Designing a minibinder against tail completion protein gp17

The chemical problem at this site on gp17, a tail completion protein from Bacillaceae, is that greasy and charged groups share one surface. Methionines, leucines and aromatic rings lie among aspartates, a lysine and an arginine. A binder has to cover nonpolar surface without stranding a charge, since taking water away from a charged group is costly unless a partner replaces it.

Target sequence: MDSLDMFYQALKADPYISEQVGPRIKYYEYPESGDVDKPYMVLEEIAPSEPGSYADGTWLTLSVFVHVEIWSPNRTTTRLLAEKVRDHIWDTFKIRQVGGLTEYDNEVFRDARRYQGSVYREDLDQL

Starting binder, a helical protein of 94 residues: SEEIRRLLEEVVRLLREYMPDAPGVEEFERLLAEATPSEREIAREFLEILAEALRRIKEERGKVSPEEEMRKANEAYIFMLILRVLLRRAIAAR

Here is the predicted structure of the unmutated complex.
Amino acid sequence: MDSLDMFYQALKADPYISEQVGPRIKYYEYPESGDVDKPYMVLEEIAPSEPGSYADGTWLTLSVFVHVEIWSPNRTTTRLLAEKVRDHIWDTFKIRQVGGLTEYDNEVFRDARRYQGSVYREDLDQL
Amino acid sequence: SEEIRRLLEEVVRLLREYMPDAPGVEEFERLLAEATPSEREIAREFLEILAEALRRIKEERGKVSPEEEMRKANEAYIFMLILRVLLRRAIAAR
Repeated sequence: MDSLDMFYQALKADPYISEQVGPRIKYYEYPESGDVDKPYMVLEEIAPSEPGSYADGTWLTLSVFVHVEIWSPNRTTTRLLAEKVRDHIWDTFKIRQVGGLTEYDNEVFRDARRYQGSVYREDLDQL
Repeated sequence: SEEIRRLLEEVVRLLREYMPDAPGVEEFERLLAEATPSEREIAREFLEILAEALRRIKEERGKVSPEEEMRKANEAYIFMLILRVLLRRAIAAR
């Protein structure tokens, strides 16, 4: 179980993301057989997650560094999905966007953002 | 569902061997009672992944260092807490 599983399950739980993307959230690459006329997402782990900041034999944080791509034939849909992912990831994990870019090529819009930070045990316990 | 309850009981039992303070079955049952079918399916997938991870930690005992064993247990604990957060937020939004 890694940060990709964490992101995948959290993103799937959001009603808007689930409605727009459905099952089209893949790790590292989108299959050639996949539907490209609808929005899809690609997740990539940039660095392995590791527990850290131990106190009294227990962890206090988990490091996260994940890349999220959104591909869609519609500019507004791509932007809205990207904003929803950013906000949902912040609301769930307190992990913020640390970079990103947008591209348009061959009538397909791409939004690629990176999320980096630490998930704090105390924050999850209180939520 | 009976499958979700079995997974939950297994996950809590295995996780509490490392973290006695881990959330209990009763807390999650209350959340799942308020969950939609879609949210229960998400929970089932979470619990299935957690159960598999925890079983592997137990199988690897003695083959990996105690530090590596505890690191993996902490990751599983984090995923359990994330499931709780996702369920709580979904219920609160209604």

All the structures and binding changes here are computed predictions, and none has been observed in an experiment. Each trial makes one edit to the best design so far, the incumbent. At the outset that is the starting binder, which the model cannot place on the target with any confidence.

Trial 1. The V85A variant's affinity for the target is estimated to be close to the incumbent's. The edit trims a branched side chain in binder helix 4 to a methyl group. Neither version has a dependable pose, so there are no contacts to compare, and valine stays.

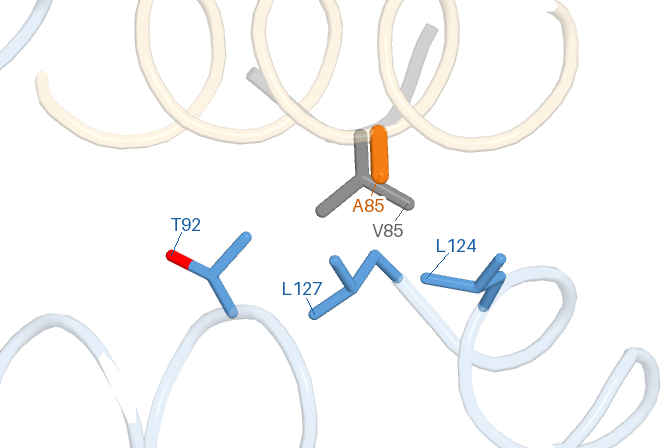
V85A beside target T92, L124 and L127, with the old side chain in gray, the new one in orange and target residues in blue. Each close-up shows one of several predicted models, with close polar atoms joined by dashes; the discussion ignores those that don't recur across predictions.

Trial 2. From what the model says, L86M likely diminishes binding. This helix 4 edit swaps a branched hydrophobic side chain for a longer, more flexible one. The binder's placement is uncertain before and after, so I can't tie the loss to any contact. Leucine is kept.

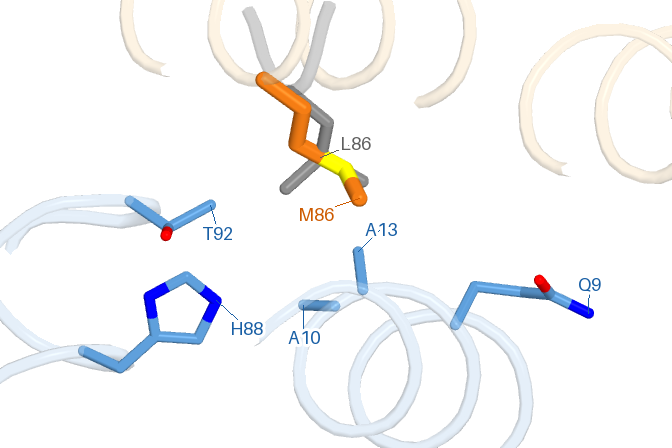
L86M with target Q9, A10, A13, H88 and T92.

Trial 3. R84E vs. the incumbent: weaker predicted binding. The edit reverses a charge on helix 4. An added acid could be unwelcome on a target with many acids of its own, but that is a guess while neither design docks convincingly. Arginine stays.

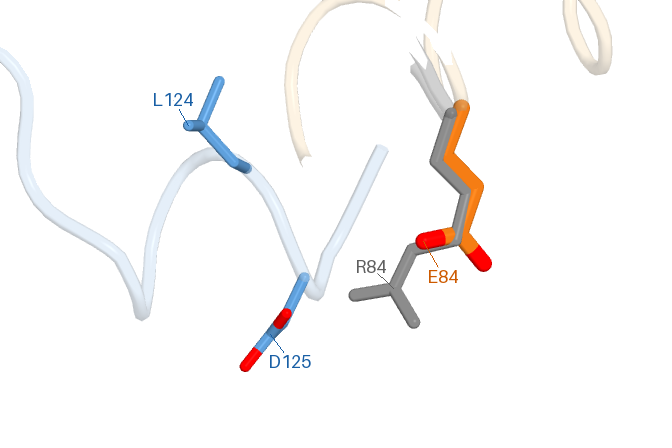
R84E near target L124 and D125.

Trial 4. What F46M does, basically, is boost predicted binding. With phenylalanine at this helix 3 position the model has no settled arrangement for the complex; with methionine it does, and binder M46 lies against target Q9. Methionine is still nonpolar but can bend around a neighbor, so it plausibly fits where a rigid ring is awkward. The F46M design becomes the incumbent.

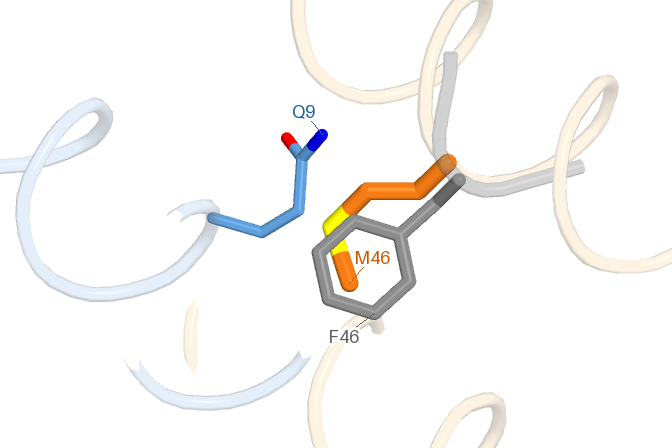
F46M next to target Q9.

Trial 5. In simulations of the complex, the F79E variant is predicted to bind far less favorably than the incumbent. Binder F79, in helix 4, rests against target M1, D5, M6 and Q9, and with glutamate there the pose is no longer reliable. The likely cost is twofold: the methionines lose their nonpolar cover, and a negative charge arrives near target D5. The edit is dropped.

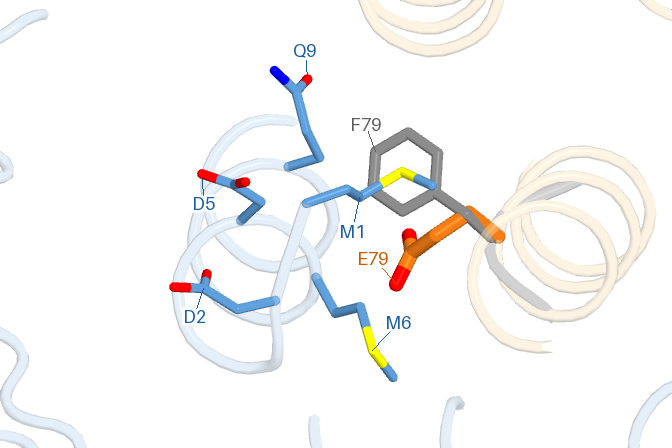
F79E, with the variant laid onto the earlier design's pose, among target M1, D2, D5, M6 and Q9.

Trial 6. The R89W variant's affinity is estimated to be much lower than the incumbent's. From helix 4, binder R89 hydrogen-bonds to target H88 and T92 and lies against target D91, forming a salt bridge with it. The tryptophan variant has no trustworthy placement. An indole is large but uncharged, and presumably cannot stand in for a guanidinium group that serves several polar partners at once. Arginine stays.

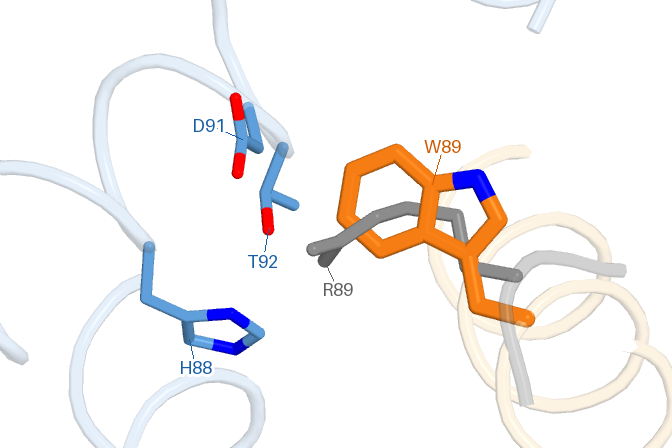
R89W with target H88, D91 and T92.

Trial 7. Going by the model, V85I likely diminishes binding. Binder V85 now has a defined place against target T92, L124 and L127, and isoleucine touches the same residues. The contacts therefore don't explain the loss. Perhaps the space is already filled and the extra carbon only crowds it. Valine is retained.

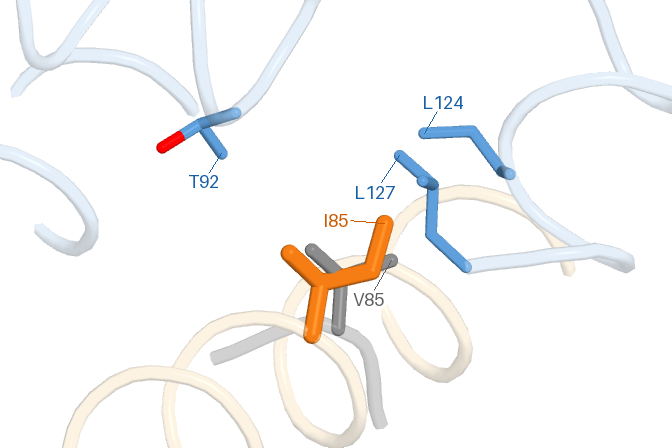
V85I against target T92, L124 and L127.

Trial 8. E45L vs. the incumbent: weaker, as modelled. Binder E45, in helix 3, forms a salt bridge with target K12. Leucine cannot pair with a lysine's charge, and the variant's position on the target becomes uncertain. I infer that this ion pair helps locate helix 3. Glutamate stays.

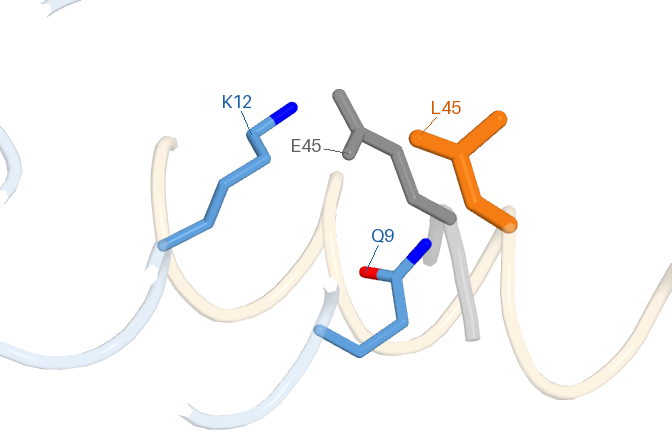
E45L near target Q9 and K12.

Trial 9. What M46W does in the model is reduce binding. Binder M46 sits against target Q9, whereas tryptophan leaves the complex without a well-defined pose, as the original phenylalanine did. Two aromatic side chains faring worse than methionine suggests that this spot has trouble accommodating a broad, stiff ring. Methionine is kept.

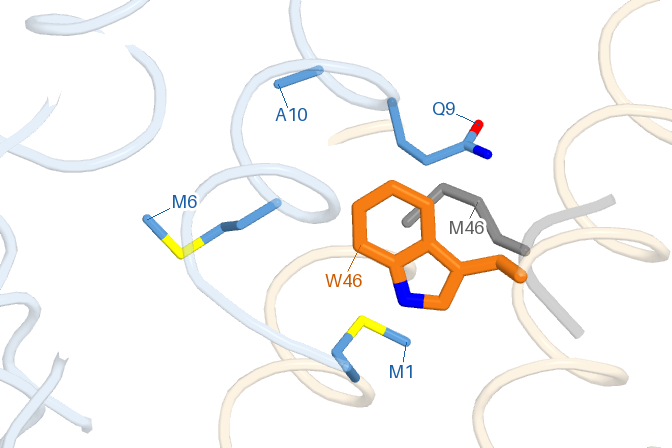
M46W with target M1, M6, Q9 and A10.

Trial 10. In simulations, the E75K variant is computed to bind far less favorably than the incumbent. Binder E75, in helix 4, touches target L62, and with lysine the model no longer settles on a pose. A leucine has nothing to offer either charge, so this contact doesn't explain why the positive one does so much worse. The edit is not carried forward.

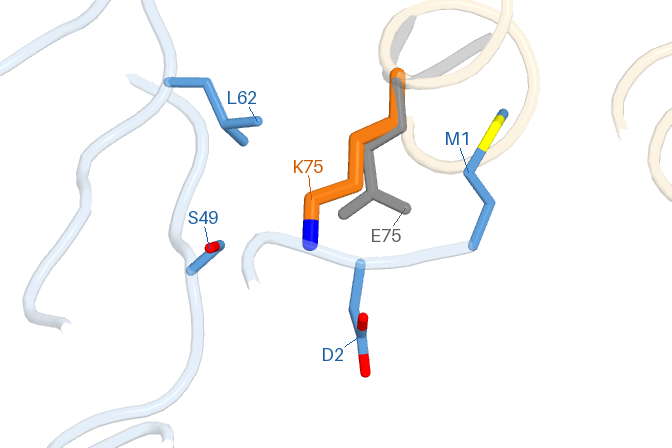
E75K, with the variant laid onto the earlier design's pose, near target M1, D2, S49 and L62.

Trial 11. The I78T variant's estimated affinity is about level with the incumbent's. Binder I78, in helix 4, leans on target L62. Threonine instead contacts target W59 and makes a hydrogen bond to it. This looks like an even trade of nonpolar contact for a polar interaction, and isoleucine stays.

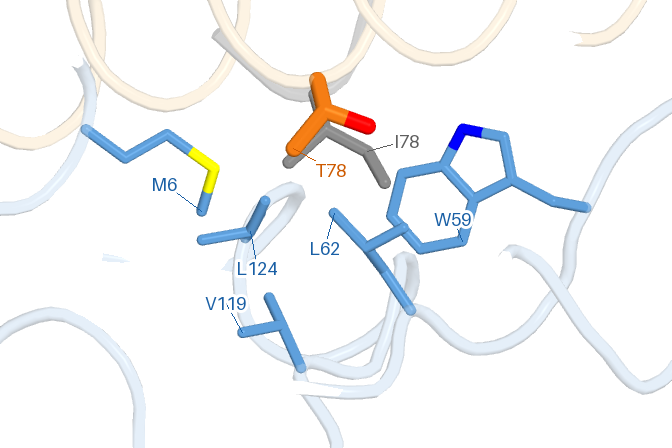
I78T among target M6, W59, L62, V119 and L124.

Trial 12. From what the model says, E75F likely enhances binding by a wide margin. Where glutamate reached only target L62, phenylalanine also meets target M1, D2, M6 and S49. Elsewhere, binder Y77 gains a hydrogen bond to target R121. The methionines and leucine make a largely greasy recess, which probably explains why a neutral ring outdoes both glutamate and lysine: it covers that surface without burying a charge. The incumbent is now F46M/E75F.

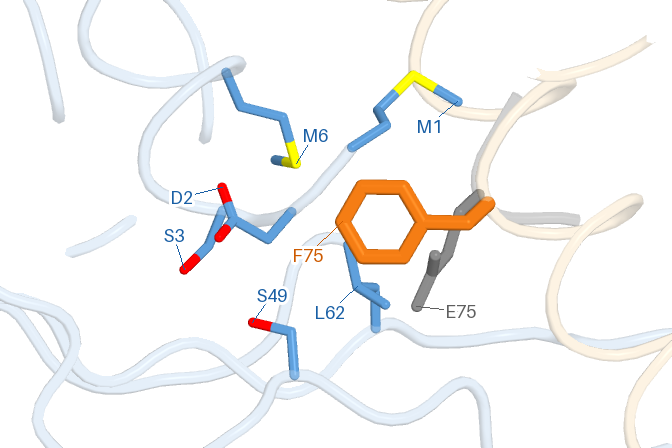
E75F surrounded by target M1, D2, S3, M6, S49 and L62.

Trial 13. Y77G vs. the incumbent: stronger predicted binding. Binder Y77, in helix 4, lies along target R121 and hydrogen-bonds to it, while glycine makes no lasting contact with the target. However, binder D21 now forms a salt bridge with that arginine, and binder L81 moves into contact with it too. My reading is that the tyrosine stood in the way of better partners, and that clearing it outweighs glycine's usual cost to a helix. The incumbent becomes F46M/E75F/Y77G.

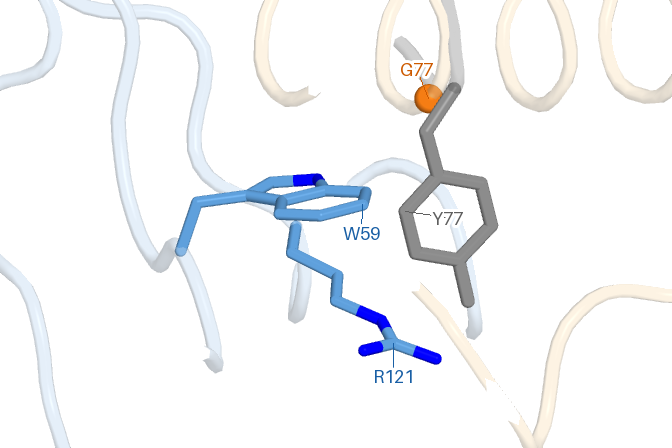
Y77G near target W59 and R121.

Trial 14. What M46Q does, basically, is cut predicted binding sharply. Glutamine only grazes target Q9, where methionine sat against it. Other parts of helix 3 let go as well: binder I42 loses its contact with target K12, binder E45 its salt bridge to the same lysine, and binder I49 its contact with target M1. Binder D21 gains a backbone hydrogen bond with target R121 and binder R88 reaches target L127, evidently without making up the difference. Since glutamine is about as long and flexible as methionine, nonpolar character seems to matter here along with shape. Methionine stays.

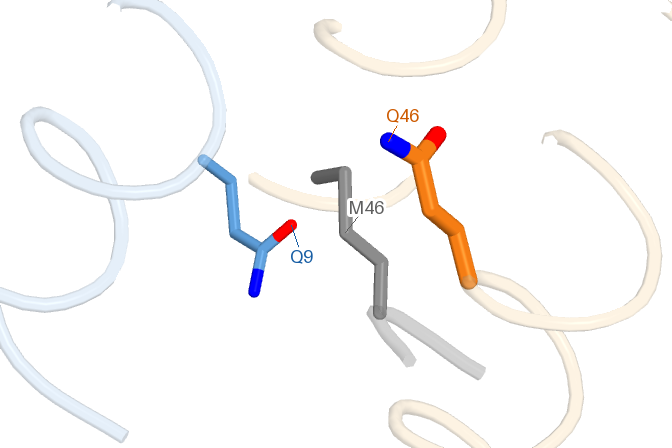
M46Q beside target Q9.

Trial 15. In simulations, the Y18A variant is predicted to bind less favorably than the incumbent. Binder Y18, in helix 1, just brushes target W59, and alanine has no persistent contact. The clearer changes are in helix 4, where binder I78 loses target L124 and binder L81 loses target R121. The tyrosine may work mostly by supporting the binder's own structure. It is retained.

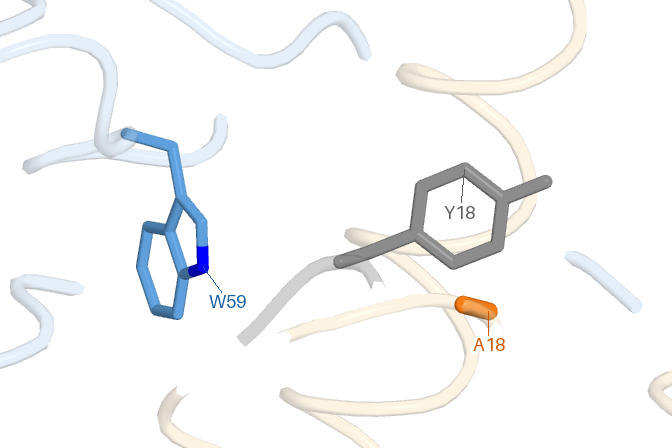
Y18A with target W59.

Trial 16. The R89V variant's affinity is estimated to be far below the incumbent's. Valine can supply neither the hydrogen bonds that binder R89 makes to target H88 and T92 nor its salt bridge to target D91, and the docking becomes unreliable. Large and small uncharged replacements have now both done badly, which points to arginine's charge and hydrogen bonding as the important features. The edit is dropped.

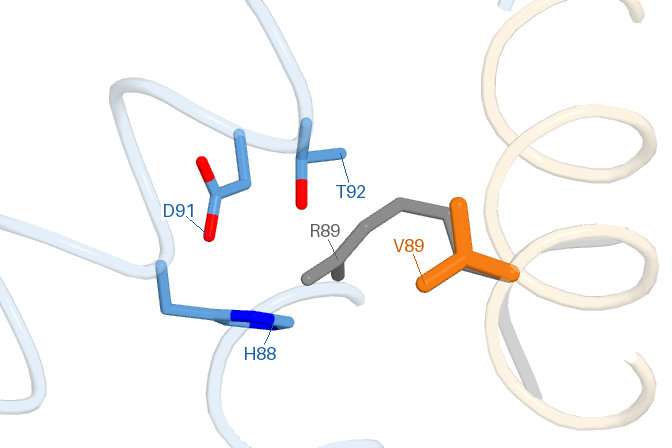
R89V, with the variant laid onto the earlier design's pose, near target H88, D91 and T92.

Trial 17. According to the model, L15M likely has little or no effect on binding. Neither side chain at this helix 1 position stays in touch with the target. Binder N74 picks up a contact with target P51, to no evident benefit. That is unsurprising for a conservative swap off the contact surface, and leucine stays.

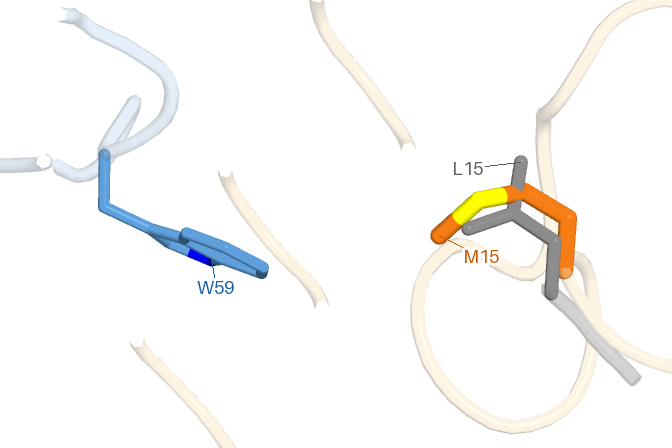
L15M with target W59.

Trial 18. M19E vs. the incumbent: much weaker in the prediction. Binder M19, in a loop, rests against target R121, and glutamate makes a salt bridge to it instead. But binder D21 loses its own bridge to that arginine, and binder I78 loses target L124, while binder L50 gains target M1 and binder L81 gains target W59. The new acid apparently just displaces an existing partner, at the price of a nonpolar contact and a second negative charge close by. Methionine is kept.

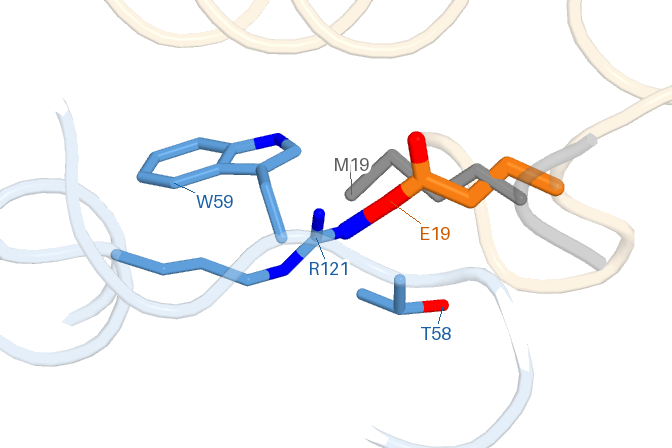
M19E near target T58, W59 and R121.

Trial 19. What V85F does is reduce predicted binding. Phenylalanine touches target T92, L124 and L127 just as valine does, but its neighbors rearrange. Binder R89 gives up its contact and salt bridge with target D91 and settles against target T92, and binder I78 loses target L124. New contacts from binder N74 to target P51 and binder R88 to target L127 don't compensate. As with isoleucine, extra bulk seems to be the trouble, so valine stays.

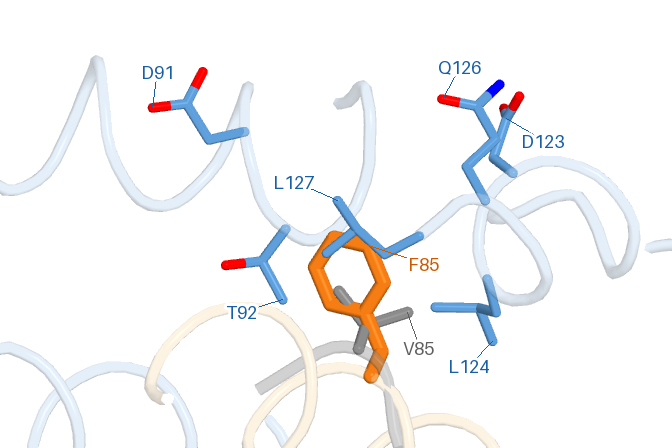
V85F among target D91, T92, D123, L124, Q126 and L127.

The best design overall is F46M/E75F/Y77G, which is predicted to bind far better than the starting binder and has a confidently modelled interface.

Final sequence: SEEIRRLLEEVVRLLREYMPDAPGVEEFERLLAEATPSEREIAREMLEILAEALRRIKEERGKVSPEEEMRKANFAGIFMLILRVLLRRAIAAR

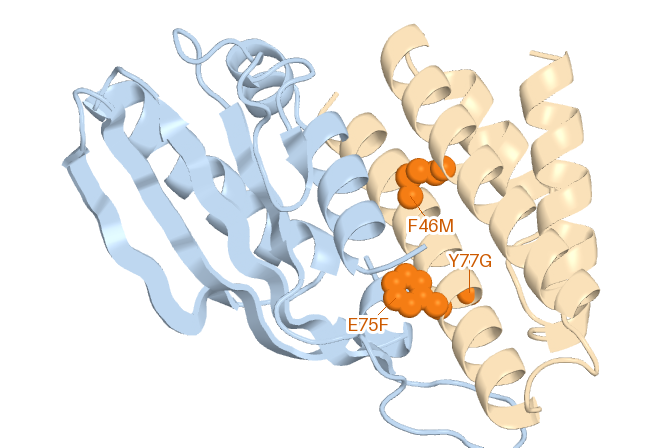
The whole final complex, with the target in pale blue, the binder in pale orange and the side chains that differ from the start as orange spheres.

For this target, the predictions favor a nonpolar stripe along binder helix 4, bordered by matched charges. Aromatic rings at binder positions 75 and 79 cover the area around target M1 and M6, and the charged alternatives tried there do much worse. Binder I78, L81, I82 and V85 gather around target L124, though threonine serves about as well at 78. Position 85 is best kept small: isoleucine and phenylalanine both lower predicted binding, and alanine was neutral in its one test, made before there was a reliable pose. On helix 3, position 46 favors flexible, nonpolar methionine against target Q9 over either a ring or an amide.

Among the charges, the model favors arginine at binder 89 for target H88, D91 and T92, and glutamate at binder 45 for target K12. Binder R84 also pairs with target D125 in the final complex. Target R121 appears best served by binder D21, with nonpolar M19 and L81 alongside and room left at position 77. The things to avoid, going by these predictions, are charges in the greasy center, bulk where the fit is already close, trimming a likely support such as binder Y18, and adding a salt bridge that merely displaces another.